Researcher: The target is a Pumilibacter protein containing the C-terminal domain of sporulation initiation factor Spo0A: MEKQVTRMTVQRLLISLGVTPKSNGYRYLTSAIMIKLEKRPGDVTMLRLCEQLGAENNATAASVERSMRFAIERAYNLNKLSGINDLFNAYVITKSPTLSDFIMYLVEYLDSFYQFDDLRIV

The starting design is a 69-residue minibinder: VSDLADRLRRVLAEAPDDPDERDRRLRELLAAEDDVGDDVIEMLSDGIDPEVVVRILESAEREARERAA

Co-folded model of the target and the binder:
Amino acid sequence: MEKQVTRMTVQRLLISLGVTPKSNGYRYLTSAIMIKLEKRPGDVTMLRLCEQLGAENNATAASVERSMRFAIERAYNLNKLSGINDLFNAYVITKSPTLSDFIMYLVEYLDSFYQFDDLRIV
Amino acid sequence: VSDLADRLRRVLAEAPDDPDERDRRLRELLAAEDDVGDDVIEMLSDGIDPEVVVRILESAEREARERAA
Repeated sequence: MEKQVTRMTVQRLLISLGVTPKSNGYRYLTSAIMIKLEKRPGDVTMLRLCEQLGAENNATAASVERSMRFAIERAYNLNKLSGINDLFNAYVITKSPTLSDFIMYLVEYLDSFYQFDDLRIV
Repeated sequence: VSDLADRLRRVLAEAPDDPDERDRRLRELLAAEDDVGDDVIEMLSDGIDPEVVVRILESAEREARERAA
């Protein structure tokens, strides 16, 4: 039986990549990734995603997007996003990723490469 | 050129040794930025260049305005 990615799994991954609960974007990114894992690729646009998260959190779509971008940029500037290269065992992060690319990398990892016992990053 | 980045730098350069007073002055400058001010203060506290922070604010604001229009 294939193991299911939980919200806690996503949260632990984000923390390991420098996206921590200090950031408002942390909870938005967690929810965004969970939504993308449930949907087929292309079924949800970034605009629609931010609108949904805004409605659920009494915030504007722009505020949601901005919070997520801040969390990613902070992690990049602290040199924590290179951990994505470790997840793929490949050099995929060469500059600060866009919000869409960041979510895509994590969804792809969790959907294709994740094994429950391998989430530990050493 | 960003006036906000210069104002943030001025607070960081002129701030007293008291981190709480520094953060208070930063929050006053960021009051118009809604609920992202704490994120910005955390980034500045980590030593991230104010220009990086302001670039994100201006980029996201432009994208939001384009979608609303």

Where do they meet?

Modeller: The binder's third and fourth helices face a helical stretch of the target that includes Glu65, Arg66, Arg69, Phe70, Arg74 and Leu78, beside a loop carrying Lys22 and Asn24. All structures and binding outcomes here are computed predictions, with no assay behind them.

Researcher: What does Leu57→Asn + Ala60→Trp do? In the binder's fourth helix, Leu57 touches the target's Phe70, and Ala60 its Arg66.

Modeller: Computed binding goes up sharply. Trp60 spreads across the target's Glu65, Arg66, Arg69 and Phe70, while Asn57 hydrogen-bonds to Arg66. The broad indole ring plausibly covers surface that alanine cannot reach, though this pair alone cannot apportion credit. Both swaps are kept.

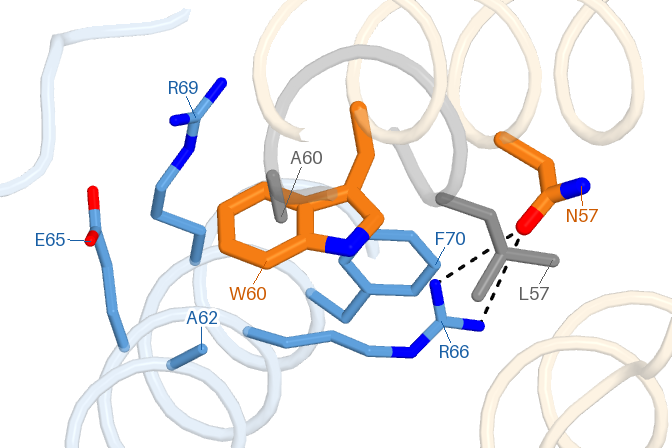
Ala60→Trp and Leu57→Asn near the target's Glu65, Arg66, Arg69 and Phe70, with old side chains gray, new ones orange and target residues blue. These views use one predicted model apiece and draw its polar contacts as dashes; the text counts only contacts that most of the models share.

Researcher: And Val40→Leu, in the binder's third helix? The valine only grazes the target's Arg66 and Phe70.

Modeller: The predicted effect is positive. Leu40 rests against Phe70, and the binder's Asp35 and Asp39 gain hydrogen bonds to the target's Asn24. The longer hydrocarbon probably reaches the ring better and steadies the helix's position. This becomes the best design so far.

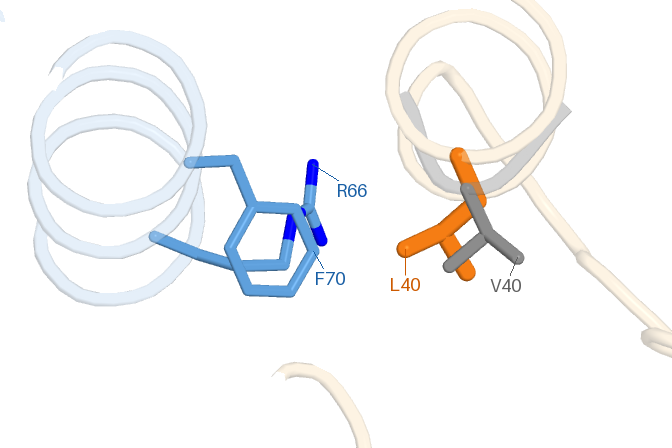
Val40→Leu beside the target's Arg66 and Phe70.

Researcher: What if Trp60→Ala restores the original residue? The tryptophan lies over the target's Ala62, Glu65, Arg66, Arg69 and Phe70.

Modeller: That is predicted to diminish binding greatly. Alanine reaches only Arg66 and Phe70. Since Asn57 remains, this isolates the tryptophan's contribution, which likely comes from its wide coverage. Trp60 stays.

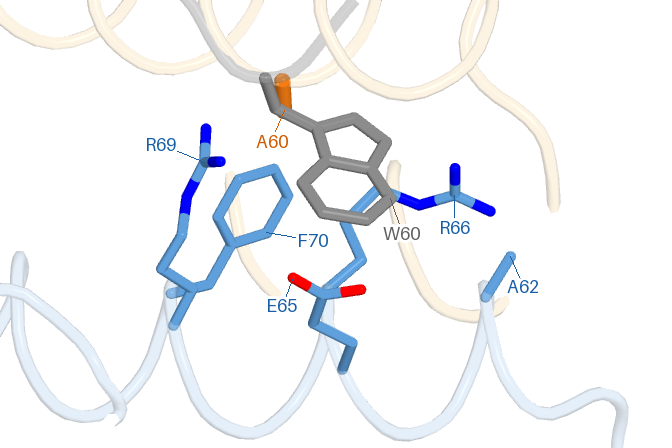
Trp60→Ala against the target's Ala62, Glu65, Arg66, Arg69 and Phe70.

Researcher: The binder's Met43, in the third helix, contacts the target's Phe70 and Arg74. How does Met43→Arg fare?

Modeller: Computed binding drops steeply, and the mutant has no reliable placement on the target. Methionine suits an aromatic ring and the hydrocarbon stem of an arginine, whereas a positive charge here would probably repel Arg74. The methionine is retained.

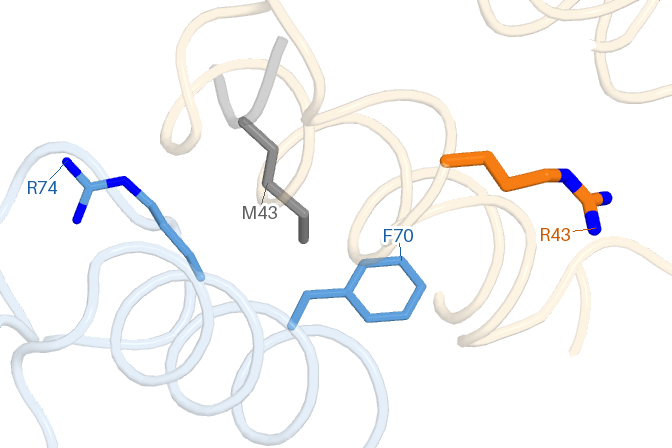
Met43→Arg, laid onto the earlier design's pose, near the target's Phe70 and Arg74.

Researcher: Consider Asp39→Thr + Leu40→Phe. Both binder residues touch Phe70, and Asp39 also hydrogen-bonds to the backbone and side chain of the target's Asn24.

Modeller: The predicted effect is strongly negative, with the binding geometry left uncertain. Threonine may fail to reproduce aspartate's hydrogen bonds, or phenylalanine may crowd the target's ring. The two cannot be separated, and neither is adopted.

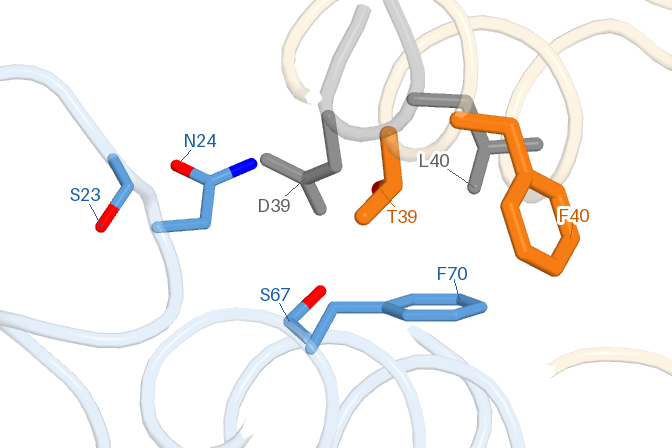
Asp39→Thr and Leu40→Phe near the target's Ser23, Asn24, Ser67 and Phe70.

Researcher: How about Val36→Glu + Arg67→Lys in the binder? Val36 leans on the target's Arg66. Arg67, in the fourth helix, forms a salt bridge with Glu65 but sits near the like-charged Arg69.

Modeller: Computed binding falls a long way, and no dependable pose emerges. Glutamate beside an arginine looks attractive, but it may sacrifice a useful nonpolar contact. Lysine could also pair less well with Glu65. Both swaps are discarded.

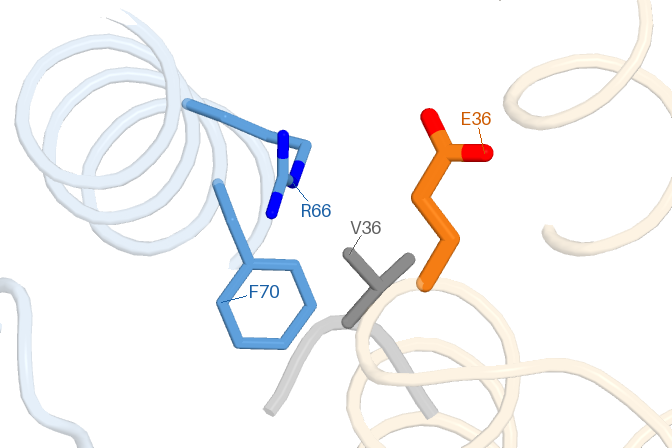
Val36→Glu next to the target's Arg66 and Phe70.

Researcher: And Asp39→Asn + Arg67→Lys? That alters the binder's contacts with Asn24 and Phe70 at one spot, and its bridge to Glu65 at the other.

Modeller: The pair is predicted to diminish binding substantially. Asn39 still touches Phe70 but loses the hydrogen bonds to Asn24, and Lys67 finds no lasting partner. Asparagine has nearly aspartate's shape, so the carboxylate may be what counts, although lysine could share the blame. Neither is kept.

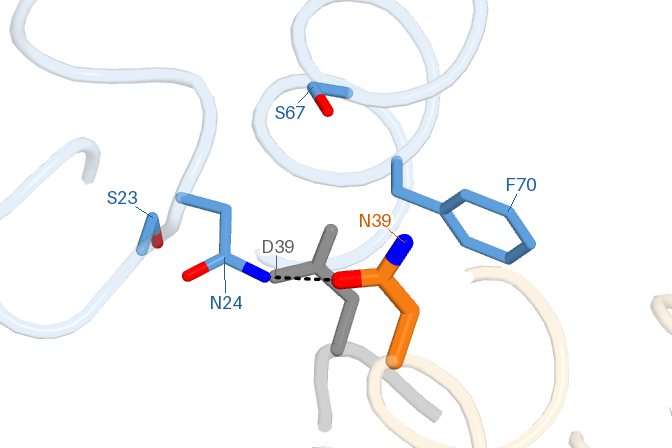
Asp39→Asn near the target's Ser23, Asn24, Ser67 and Phe70.

Researcher: What comes of Leu40→Val + Ile41→Asp? The binder's Leu40 meets Phe70, while its neighbour Ile41 makes no consistent target contact.

Modeller: Computed binding goes far down. Val40 still reaches Phe70 and Asp41 stays off the target, but the binder's Asp39 loses a hydrogen bond to Asn24 and its Asp46 a salt bridge to Lys22. Valine is already the less favored residue at 40, and aspartate, a poor helix former, may unsettle the binder further. The best design so far stands.

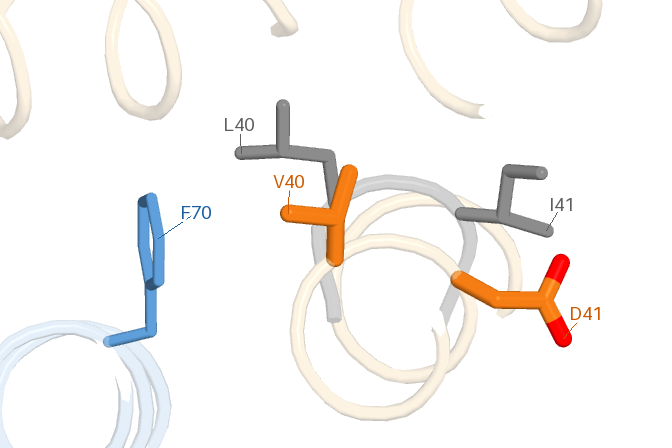
Leu40→Val and Ile41→Asp with the target's Phe70.

Researcher: Take Val36→Thr + Ile48→Tyr. The binder's Val36 contacts Arg66, and Ile48, in the loop after the third helix, nestles against the target's Arg74, Asn77 and Leu78.

Modeller: The predicted effect is heavily negative, and where the binder sits becomes unclear. Threonine adds a hydroxyl to a nonpolar contact, and tyrosine may be too bulky for isoleucine's niche. Either could be responsible, and both are dropped.

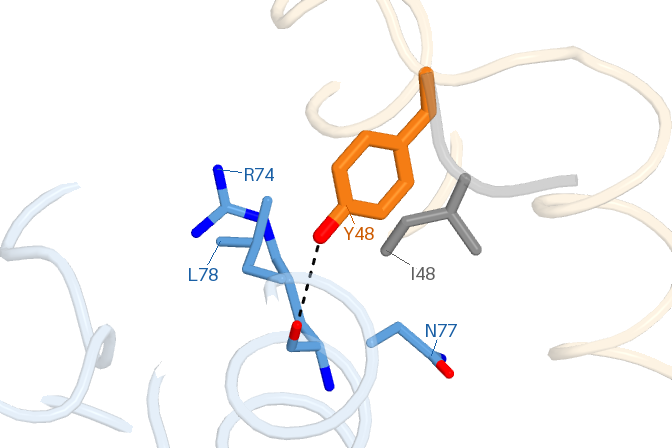
Ile48→Tyr beside the target's Arg74, Asn77 and Leu78.

Researcher: What about Leu40→Lys alone, replacing the binder's leucine against Phe70?

Modeller: It is predicted to diminish binding markedly. Lys40 still lies along Phe70 but brings positive charge close to the target's Arg66, and the binder's Asp39 loses part of its hold on Asn24. Repulsion probably adds to the cost of losing leucine's shape. Leu40 remains.

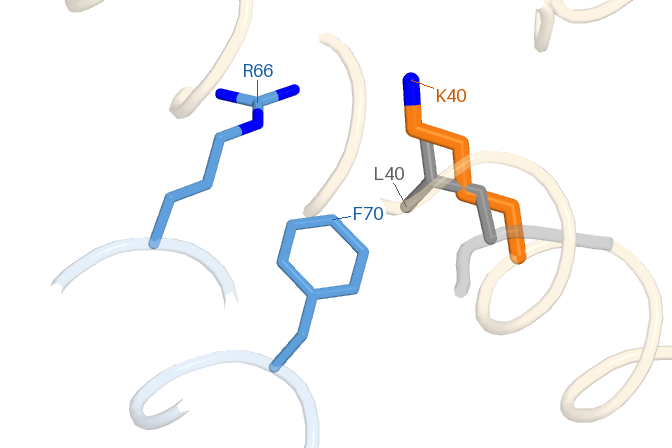
Leu40→Lys near the target's Arg66 and Phe70.

Researcher: Then Met43→Arg + Asp46→Asn? The binder's Met43 touches Phe70 and Arg74, and Asp46 forms salt bridges with Lys22 and Arg74 while contacting Leu78.

Modeller: Computed binding plunges, with no trustworthy arrangement of the complex. Removing an acid and adding a base likely suits this positive patch poorly. But Arg43 is very damaging by itself, so the cost of Asn46 is unknown. Neither swap goes forward.

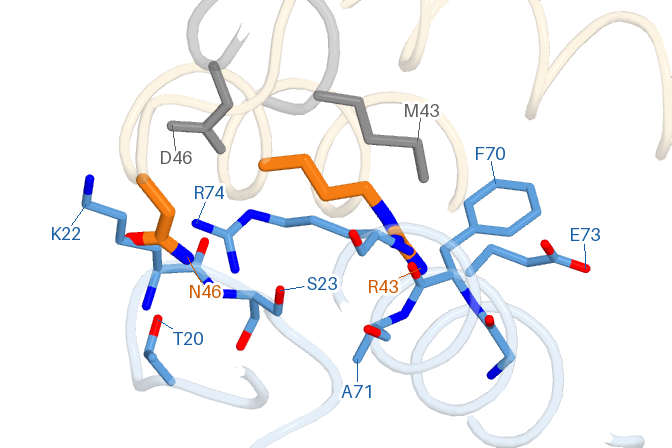
Asp46→Asn and Met43→Arg, laid onto the earlier design's pose, near the target's Lys22, Phe70, Glu73 and Arg74.

Researcher: What happens with Glu42→Gly + Ser59→Asp? The binder's Glu42 forms a salt bridge with the target's Lys22, and Ser59, in the fourth helix, has no regular partner on the target.

Modeller: Computed binding goes up. Gly42 makes a backbone hydrogen bond to the target's Arg74, though the salt bridges from positions 42 and 46 to Lys22 disappear. Asp59 makes no persistent contact. Glycine may let Arg74 approach the backbone, or the new acid may complement the positive surface from a distance. Neither is isolated, and both join the best design so far.

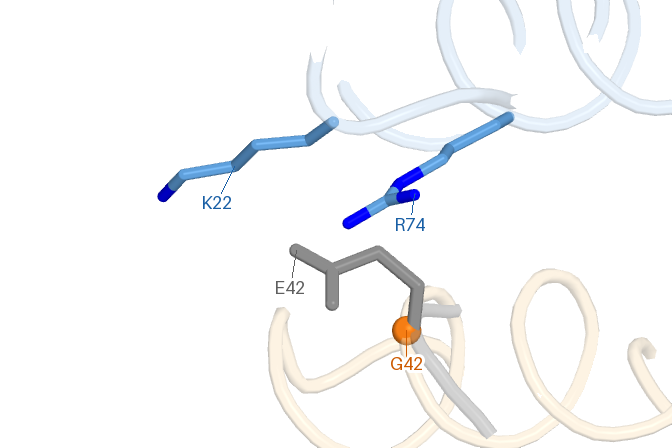
Glu42→Gly near the target's Lys22 and Arg74.

Researcher: And Asn57→Tyr + Trp60→Gln? The binder's Asn57 now just brushes Phe70, while Trp60 covers Glu65, Arg66, Arg69 and Phe70.

Modeller: The predicted effect is negative. Tyr57 hardly engages Phe70, and Gln60 keeps only Arg66 and Phe70. The binder's Asp39 also loses a hydrogen bond to Asn24 and a salt bridge to Arg66. As with alanine, reduced coverage at 60 is a likely cause, though tyrosine's share is unknown. The pair is set aside.

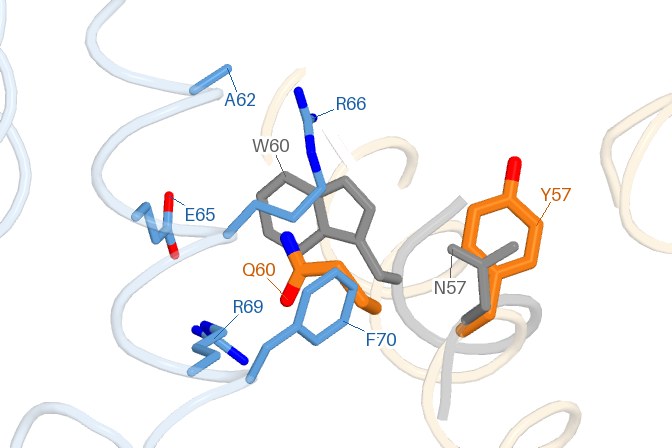
Trp60→Gln and Asn57→Tyr near the target's Glu65, Arg66, Arg69 and Phe70.

Researcher: How does Asp39→Ser + Arg67→Lys compare? The binder's Asp39 engages Asn24, Arg66 and Phe70, and its Arg67 pairs with Glu65.

Modeller: Computed binding goes down considerably. Ser39 retains only Phe70, and the bond from the binder's Gly42 to Arg74 vanishes. Lys67 preserves the Glu65 bridge this time, which points toward the missing aspartate without proving it. Both swaps are left behind.

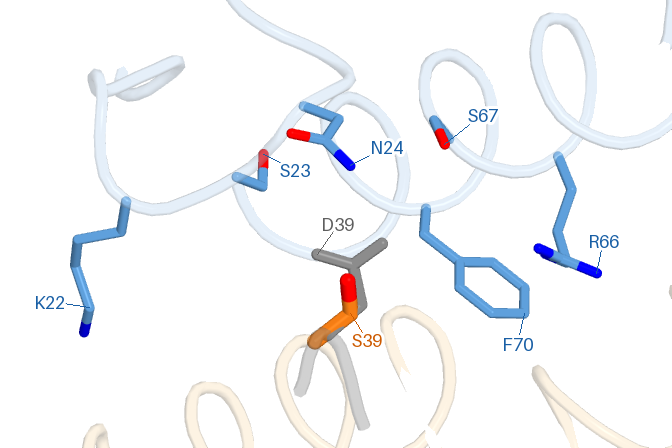
Asp39→Ser near the target's Asn24, Arg66 and Phe70.

Researcher: What of Val36→Tyr + Asp39→Tyr? Both binder residues contact Arg66, and Asp39 also meets Asn24 and Phe70.

Modeller: Together they are predicted to diminish binding severely, leaving the pose unresolved. Two large rings a helical turn apart may crowd the interface, and the carboxylate is gone again. Val36 and Asp39 stay.

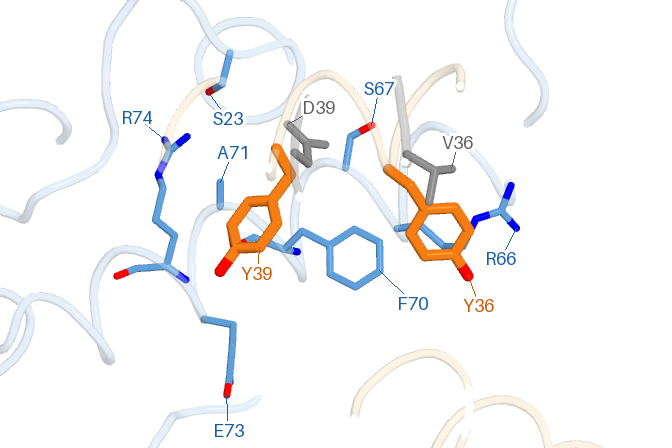
Asp39→Tyr and Val36→Tyr near the target's Ser23, Arg66, Ser67 and Phe70.

Researcher: And Leu40→Met, where the binder's leucine sits against Phe70?

Modeller: The predicted effect is sharply negative. Met40 only skims Phe70, while the binder's Asp35 loses Asn24 and its Asp39 loses the Arg66 bridge. Being nonpolar seems insufficient: leucine's particular length and branching probably seat the helix better. Leucine is kept.

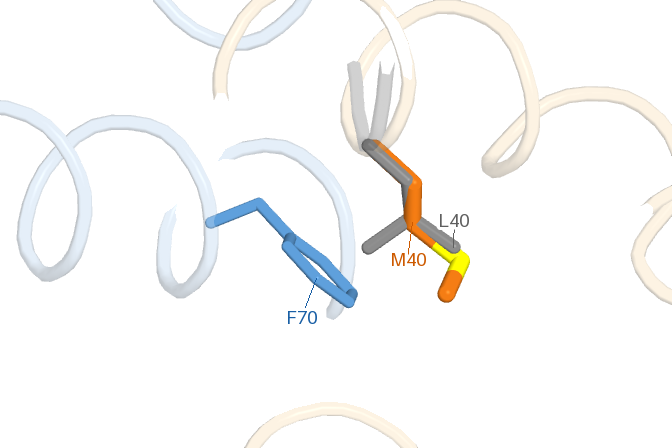
Leu40→Met beside the target's Phe70.

Researcher: Which design comes out best overall?

Modeller: The one carrying Val40→Leu + Glu42→Gly + Leu57→Asn + Ser59→Asp + Ala60→Trp. Its computed binding is far above the start's, and its interface is predicted with confidence: VSDLADRLRRVLAEAPDDPDERDRRLRELLAAEDDVGDDLIGMLSDGIDPEVVVRINEDWEREARERAA

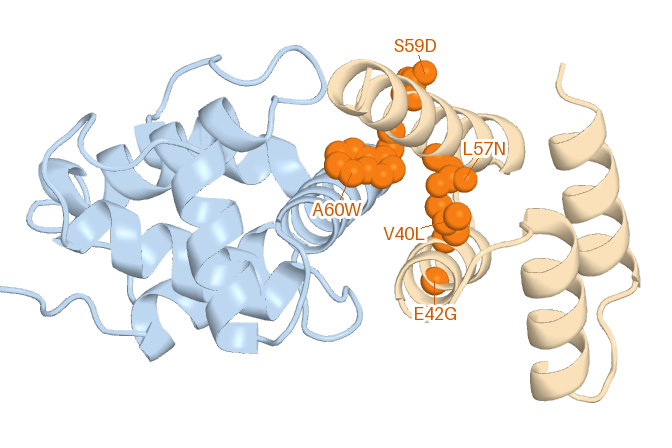
The whole final complex, with the target pale blue, the binder pale orange and side chains that differ from the start as orange spheres.

Researcher: So what does this target want from a binder?

Modeller: The predictions favor nonpolar side chains around the target's Phe70, with acids for its nearby polar and basic groups. Single swaps give the clearest support to binder Trp60, spanning Glu65, Arg66, Arg69 and Phe70, and to Leu40 and Met43 against Phe70. Paired swaps suggest keeping Asp39 for Asn24 and Arg66, compact nonpolar residues at 36 and 48, and Arg67 opposite Glu65. Binder Asp46 and Glu63 bridge to Arg74 and Arg69, although their individual worth is untested, and Gly42 and Asp59 are favored only as a pair. The predictions argue against positive charge at 40 or 43, a smaller residue at 60, and assuming that a similar side chain can stand in for Leu40.